The target is an OmpR/PhoB-type domain-containing protein from Moritella.

Target sequence: MQLGNDTLERKSLLEEFVVEIDGKIISSKTKVVLDAETGLMLTIISRPQRNIINVLYNNAGIIFSKKDIKEIGWPGRVVSNSSVVVAISEIRSVIGNNRIITISGEGYLFNSLL

Starting antibody Fv, with heavy (H:) and light (L:) chains each numbered sequentially: VH: QVQLQESGPGLVKPSETLSLTCTVSGFSLSDYSVHWVRQAPGKGLEWLGVIGSSGKTNYNTPFTSRLTISVDTSKNQFSLKLSSVTAADTAVYYCAREQDLYLDHWGQGTLVTVSS VL: EIVLTQSPDFQSVTPKEKVTITCRASQSVFDNLHWYQQKPDQSPKLLIKHASTLQSGIPSRFSGSGSGTDFTLTINSLEAEDAATYYCQQDDGEYSTFGQGTKLEIK

The two are predicted to dock like this:
């Protein structure tokens, strides 16, 4: 997938966000993932993880390459492909394996159809 | 041969601005981030901030109002400015190259003393 | 802010003994935890990156383990030259912090 540098990367870096996925609230204001019904803490995620979740969720079905994920999670820094693989694994432990789909040889997408 | 070398005045008066330069060689500035880290005499390492390959900076929270980190690619140099210094800013200042979030090469450090 | 707490602050050790140093993070840093050695009057030197990966050129007696919040640096047979201060460091892609340091001295 090709992303416009100006539009998507700028959006993921600068915007405040709140998303709800399967009763879990993830927001740019905190690293804490909250239960939408109770308001209690479920777990903690990193800033890269919450940014990656936000962009993939809001672009469901679009394939993001490892290079795309690097710019979303670690803008302006240089990270390895293994850092992407680890971050995706950690995201899956939070929002579910069926929510982030690996497209072999191409990248990752958010599955909205569950 | 990756090299980083800090330079600047060794003595700075209170309330003035501390200004340091990190001259680098052996790598492309567009491919790496550089951090500034300091160490007060007899104390531990304190992270000050980072400048990424895009020029984006992130500063340790206590320093956000006083710290500026910049890069001049034409001179292979990174710069640090710390305004309104006090004796608490006396330290050895290091620049260090980041690879994959760890600091794989460090400069030799330069001591800056803040004194009247 | 992620706080890294090392233990112990200081340890006096005998050569050839096994030494362990711990680093505890106030919240999960996953595997983004790195270890540095600093000898007196020298710059820090990277030992272990990403919790357990030995940096090139570092003796195999050094090893790292852990993930999440609890990490350990191990020196399996201490050499006299290992007398130094050891720091853990995390970077969350935006901000970095160091532990307070662990000083090892030779008995």
């Amino acid at each position: 997938m090709q992303l416009g540098n100006d539009t998507l990367e700028r959006k993921s870096l600068l915007e405040e966000f709140v998303v709800e996925i399967d009763g879990k609230i993830i927001s740019s204001k905190t690293k804490v993932v909250l239960d939408a019904e109770t308001g209690l803490m479920l777990t903690i995620i990193s800033r890269p993880q919450r940014n990656i979740i936000n962009v993939l969720y809001n672009n469901a079905g679009i394939i993001f390459s490892k290079k795309d994920i690097k710019e979303i999670g670690w803008p302006g820094r240089v990270v390895s492909n293994s850092s992407v693989v680890v971050a995706i694994s950690e995201i899956r432990s939070v929002i579910g394996n069926n929510r982030i789909i690996t497209i072999s040889g191409e990248g990752y997408l958010f599955n909205s159809l569950l | 041969q990756v090299q980083l070398q800090e330079s600047g005045p060794g003595l700075v008066k209170p309330s003035e601005t501390l200004s340091l330069t990190c001259t680098v060689s052996g790598f492309s500035l567009s491919d790496y981030s550089v951090h500034w880290v300091r160490q007060a005499p007899g104390k531990g390492l304190e992270w000050l901030g980072v400048i990424g390959s895009s020029g984006k900076t992130n500063y340790n929270t206590p320093f956000t109002s006083r710290l500026t980190i910049s890069v001049d690619t034409s001179k292979n140099q990174f710069s640090l400015k710390l305004s309104s210094v006090t004796a608490a800013d006396t330290a050895v200042y290091y620049c260090a190259r980041e690879q994959d979030l760890y600091l794989d090469h460090w400069g030799q450090g330069t001591l800056v003393t803040v004194s009247s | 802010e992620i706080v890294l707490t090392q233990s112990p602050d200081f340890q006096s050790v005998t050569p050839k003994e096994k030494v362990t140093i711990t680093c505890r993070a106030s919240q999960s840093v996953f595997d983004n935890l790195h270890w540095y050695q600093q000898k007196p009057d020298q710059s820090p030197k990277l030992l272990i990156k990403h919790a357990s990966t030995l940096q090139s050129g570092i003796p195999s007696r050094f090893s790292g383990s852990g993930s999440g919040t609890d990490f350990t640096l191990t020196i399996n047979s201490l050499e006299a030259e290992d007398a130094a201060t050891y720091y853990c460091q995390q970077d969350d892609g935006e901000y970095s912090t160091f532990g307070q340091g662990t000083k090892l001295e030779i008995k």

All structures and binding changes described here are computed predictions, not measurements.

The first candidate has glutamine in place of L:Asp92, which forms a salt bridge with target Lys31, and tryptophan in place of L:Gly93, whose backbone hydrogen-bonds to target Arg77. The predicted interaction is essentially undisturbed by these replacements, so the starting design remains the parent. The salt bridge disappears, while the tryptophan keeps the backbone bond, lies against target Arg47, Trp74, Pro75 and Arg77, and hydrogen-bonds to the Pro75 backbone. Gain and loss may cancel.

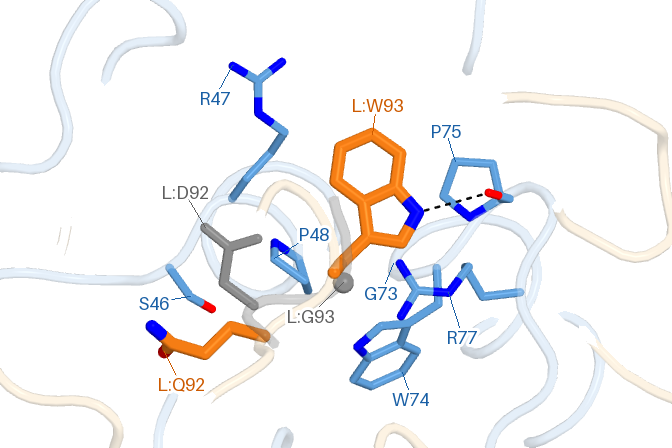
Glutamine in place of L:Asp92 and tryptophan in place of L:Gly93 near target Arg47, Trp74 and Pro75, with old side chains gray, new ones orange and target residues blue. Throughout, dashed lines are the polar contacts of just the one model drawn; only those that persist from model to model count as bonds in the text.

The next candidate has glutamate in place of H:Val50, which rests against target Arg77. The predicted outcome is a loss of binding, and the parent stays. Although the glutamate forms a salt bridge with Arg77, that arginine already pairs with H:Glu98 and L:Asp91. Desolvating another carboxylate near these acids may cost more than the new bridge returns.

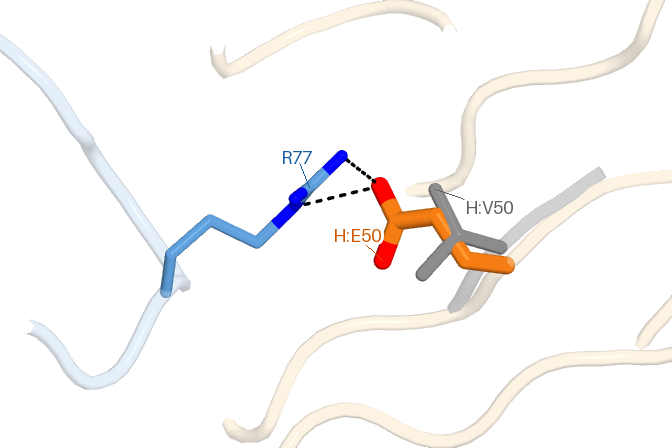
Glutamate in place of H:Val50, with target Arg77.

Asparagine in place of H:Ser54 alters a residue that only grazes target Gly76. With it introduced, the predicted affinity rises, and this candidate becomes the parent. The asparagine settles against Gly76, and H:Ser33 gains a hydrogen bond to that glycine's backbone. The larger side chain probably fits more closely against the main chain that glycine leaves exposed.

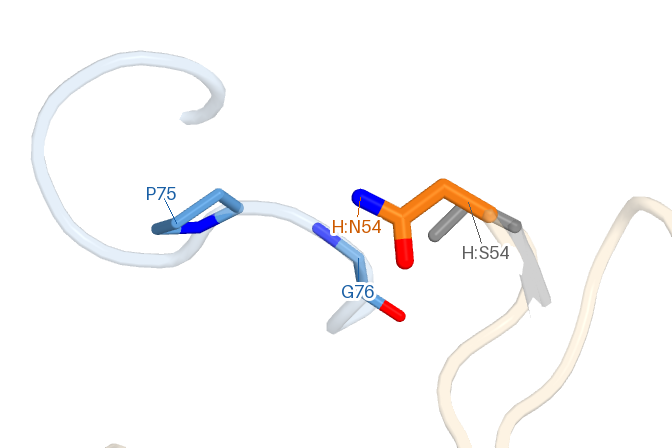
Asparagine in place of H:Ser54, beside target Pro75 and Gly76.

Another candidate combines threonine in place of H:Gly52, which brushes target Gly76, with glutamine in place of L:Glu94, which lies against target Arg47 in a salt bridge. Provided both are present, the binder's hold is expected to loosen greatly, so neither is kept. No reliable pose emerges. Crowding near Gly76 or loss of the charge pair could be responsible, but the effects cannot be separated.

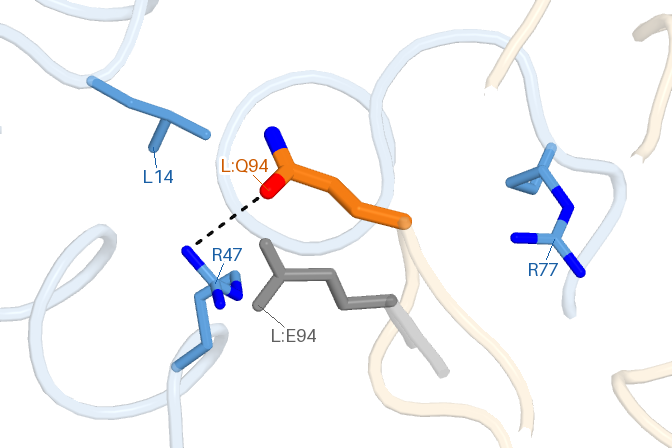
Glutamine in place of L:Glu94, with target Leu14, Arg47 and Arg77.

Next comes isoleucine in place of H:Lys56, which has only marginal contact with target Pro75. The modelled interaction is left about as strong by this replacement, and the parent keeps its lysine. Isoleucine does pack against the proline ring, but this nonpolar contact apparently adds little.

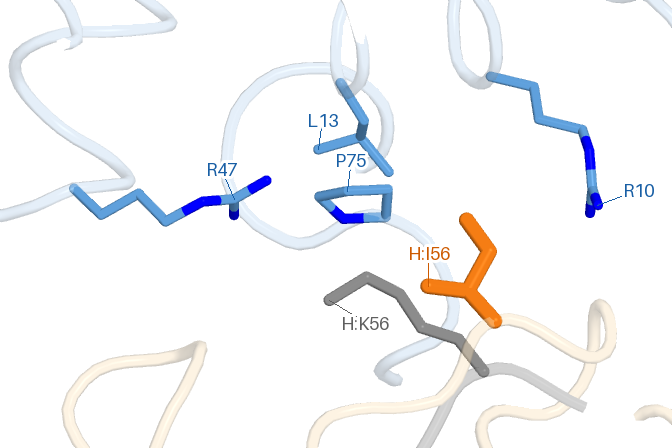
Isoleucine in place of H:Lys56, with target Arg10, Leu13, Arg47 and Pro75.

Serine in place of L:Asp91 changes a salt-bridge partner of target Arg77. The computed outcome is a large loss of binding, and the aspartate stays. The candidate cannot be placed on the target with confidence. A short, neutral serine cannot balance the arginine's charge, which suggests that this salt bridge helps anchor the complex.

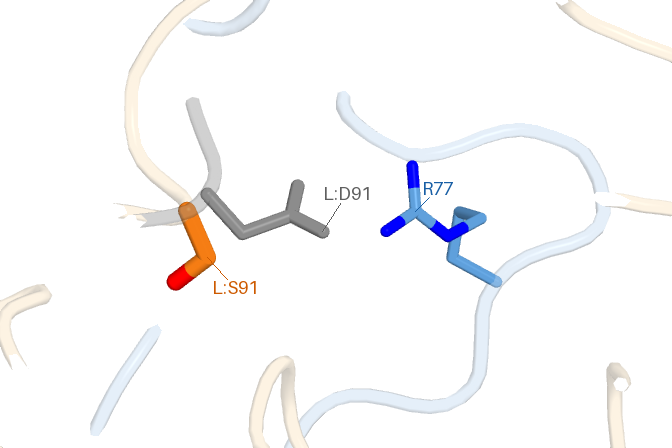
Serine in place of L:Asp91, laid onto the parent's pose beside target Arg77.

The following candidate has threonine in place of H:Ser53, which hydrogen-bonds to the backbone of target Gly76, and proline in place of L:Gly93, whose backbone bonds to target Arg77. With both introduced, the predicted affinity rises, making this the new parent. These hydrogen bonds survive, and the proline adds packing against target Pro48 and Trp74, although L:Phe30 loses touch with target Glu90. Proline may help by supplying nonpolar surface and stiffening its loop, but threonine could also contribute.

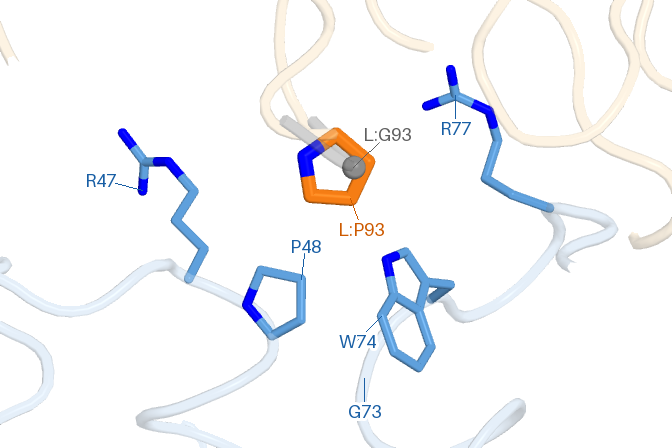
Proline in place of L:Gly93, near target Pro48, Trp74 and Arg77.

Arginine in place of H:Glu98 is paired with leucine in place of L:Phe30. The glutamate forms a salt bridge with target Arg77, and the phenylalanine rests on target Ile45, Ser46 and Gln49. Provided both replacements are present, the binder's hold is predicted to loosen sharply, and the parent stands. No dependable pose is found. Repulsion between the new arginine and Arg77 is a plausible cause, though the leucine may share the blame.

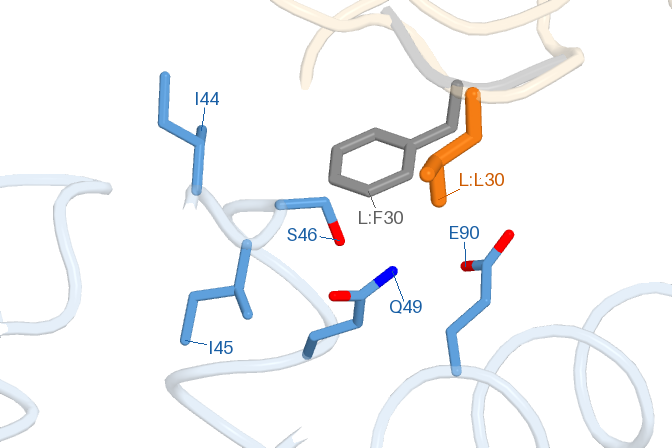
Leucine in place of L:Phe30, laid onto the parent's pose near target Ile45, Ser46 and Gln49.

Methionine in place of L:Phe30 changes only the residue covering target Ile45, Ser46 and Gln49. Due to this replacement, the predicted interaction is undermined, and phenylalanine is retained. Methionine contacts target Ser46, Pro48, Gln49, Ala87 and Glu90 but gives up Ile45. Elsewhere, L:Ser28 reaches target Ile44, and H:Glu98 loses its packing against target Arg77. A flexible chain may fit this surface less well than a rigid ring, despite its wider reach.

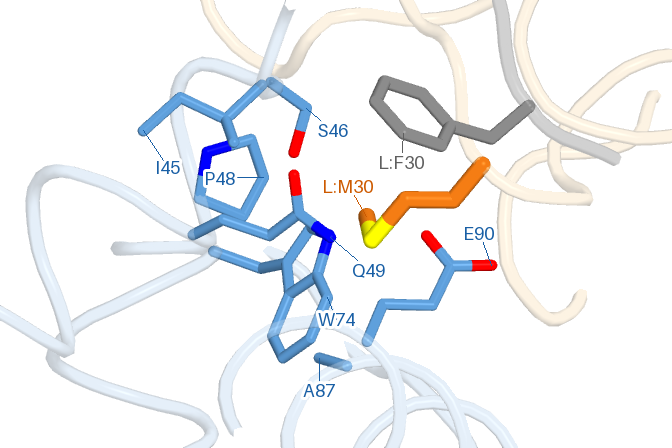
Methionine in place of L:Phe30, among target Ile45, Ser46, Pro48, Gln49 and Glu90.

Tyrosine in place of H:Leu101 alters a side chain nestled against target Trp74 and Val79. The modelled outcome is a loss of binding, so leucine stays. Tyrosine packs against Trp74 and hydrogen-bonds to it, but leaves Val79. H:Gln99 gains contact with target Val78, while H:Ser33 loses its bond to target Gly76. The bulkier, more polar ring probably shifts the fit around this nonpolar patch.

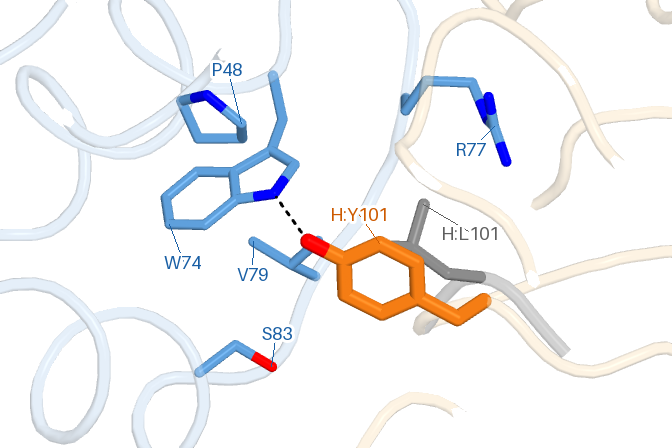
Tyrosine in place of H:Leu101, near target Trp74, Arg77 and Val79.

Another candidate has valine in place of L:Phe30, the ring on target Ile45, Ser46 and Gln49, and tryptophan in place of L:Asp92, which now forms salt bridges with target Lys31 and Arg47. With these introduced, the computed affinity falls steeply, and both are discarded. Valine touches target Val86 and Glu90 instead, while tryptophan merely skims target Ser46, Gln49 and Ala87. The loss of ring packing and charge pairing together probably explains the result.

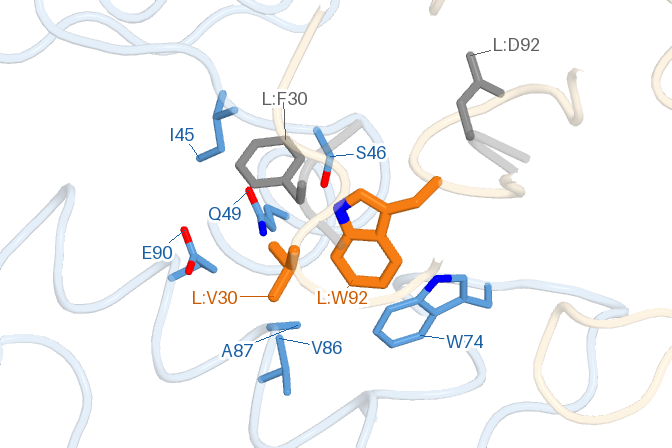
Valine in place of L:Phe30 and tryptophan in place of L:Asp92, with target Ser46, Gln49, Val86 and Glu90.

Tyrosine in place of L:Phe30 adds a hydroxyl to the ring that meets target Ile45, Ser46 and Gln49. Provided it is present, the binder's hold is expected to loosen, so the parent is unchanged. Tyrosine hydrogen-bonds to Gln49 and lies against it and target Glu90, but no longer covers Ile45 or Ser46. Accommodating the hydroxyl may draw the ring out of position.

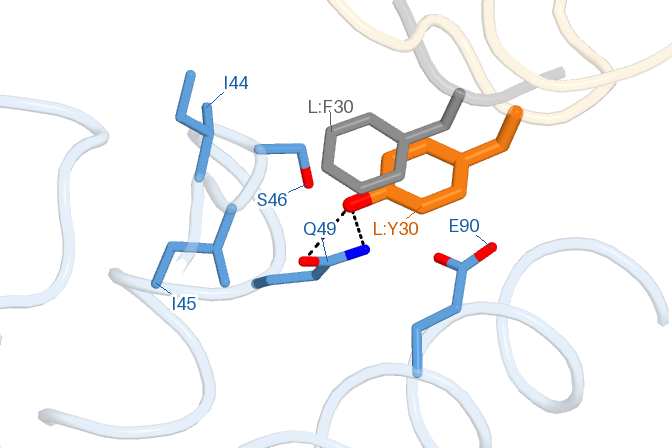
Tyrosine in place of L:Phe30, beside target Ile45, Ser46, Gln49 and Glu90.

Glutamate in place of H:Asp100 comes with phenylalanine in place of L:His50. The aspartate hydrogen-bonds with target Val78, Ser80 and Ser83 and packs against Val79 and Ser80, whereas the histidine scarcely reaches Ser83. Due to these replacements, the modelled interaction is undermined, and neither is carried forward. Glutamate retains only glancing contacts, and phenylalanine makes no lasting ones. H:Leu101 trades target Trp74 and Val79 for Arg77, and L:Gln27 loses a hydrogen bond to target Lys31. The longer acid may disrupt a closely spaced network, though its effect is not isolated.

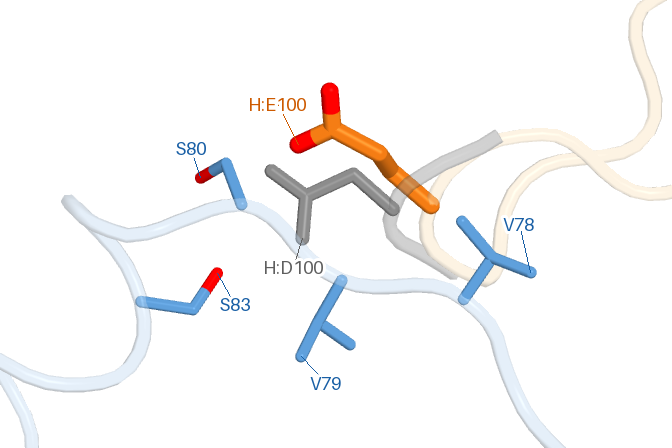
Glutamate in place of H:Asp100, with target Val78, Val79, Ser80 and Ser83.

The next candidate has threonine in place of H:Ser33, which bonds to the backbone of target Gly76, and arginine in place of H:Glu98, a salt-bridge partner of target Arg77. The predicted outcome is a large loss of binding, and the parent is kept. The binder adopts a different pose, with threonine against target Asn59 and arginine bonded to the backbone of target Asn58 and Ala60. Both candidates carrying this charge reversal fare very poorly, consistent with repulsion from Arg77, although neither tests it alone.

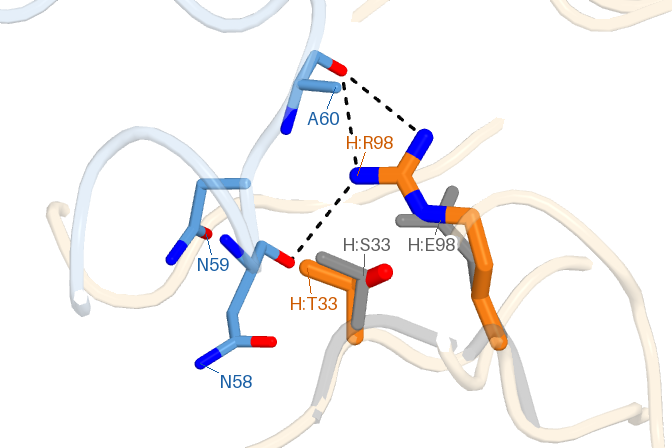
Threonine in place of H:Ser33 and arginine in place of H:Glu98 near target Asn58, Asn59 and Ala60, with the parent laid onto the candidate's pose.

Alanine in place of H:Ser33, the residue bonded to target Gly76, is combined with lysine in place of L:Asp31, which has no persistent target contact. With both introduced, the predicted affinity rises, and the candidate becomes the parent. Alanine only brushes target Gly76 and Arg77, lysine finds no stable partner, and H:Leu101 loses its packing against target Val79. These contacts do not explain the gain, and neither replacement can be credited alone.

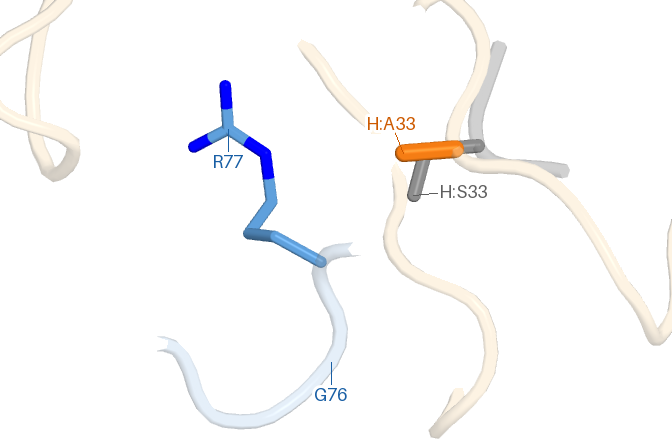
Alanine in place of H:Ser33, near target Gly76 and Arg77.

This candidate is the best overall, with a confidently modelled interface and far better predicted binding than the starting design. It carries H:Ala33, H:Thr53, H:Asn54, L:Lys31 and L:Pro93.

Final sequence: VH: QVQLQESGPGLVKPSETLSLTCTVSGFSLSDYAVHWVRQAPGKGLEWLGVIGTNGKTNYNTPFTSRLTISVDTSKNQFSLKLSSVTAADTAVYYCAREQDLYLDHWGQGTLVTVSS VL: EIVLTQSPDFQSVTPKEKVTITCRASQSVFKNLHWYQQKPDQSPKLLIKHASTLQSGIPSRFSGSGSGTDFTLTINSLEAEDAATYYCQQDDPEYSTFGQGTKLEIK

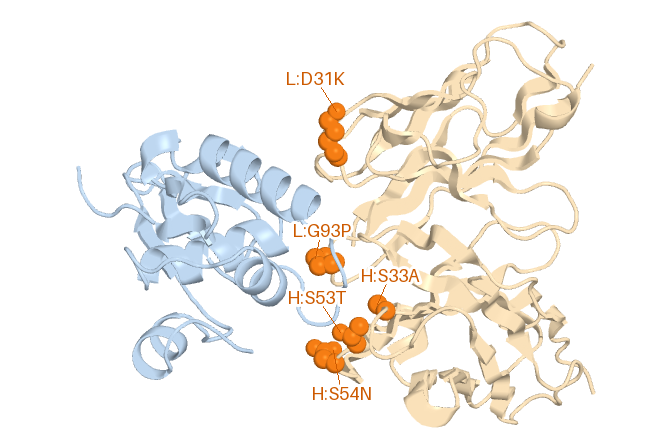
The whole final complex, with the target pale blue, the binder pale orange and side chains that differ from the start as orange spheres.

The predictions favor a binder that grips the target loop from Trp74 to Ser80 and meets the nearby positive charges with acids. H:Glu98 and L:Asp91 pair with target Arg77 while nonpolar H:Val50 packs against it, L:Asp92 pairs with target Lys31 and Arg47, and L:Glu94 also engages Arg47. Compact polar side chains suit the loop's backbone and hydroxyls, with H:Thr53 and H:Asn54 at target Gly76 and H:Asp100 along target Val78, Ser80 and Ser83. Nonpolar packing comes from H:Leu101 and L:Pro93 against target Trp74, and from L:Phe30 across target Ile45, Ser46, Gln49 and Glu90.

The predictions disfavor removing the acid at L:Asp91, adding one at H:Val50, putting tyrosine in place of H:Leu101, or exchanging L:Phe30 for methionine or tyrosine. Paired replacements also caution, less firmly, against reversing the charge of H:Glu98, neutralizing L:Glu94 or lengthening H:Asp100. On this surface, a new hydrogen bond or salt bridge is not by itself enough to improve predicted binding.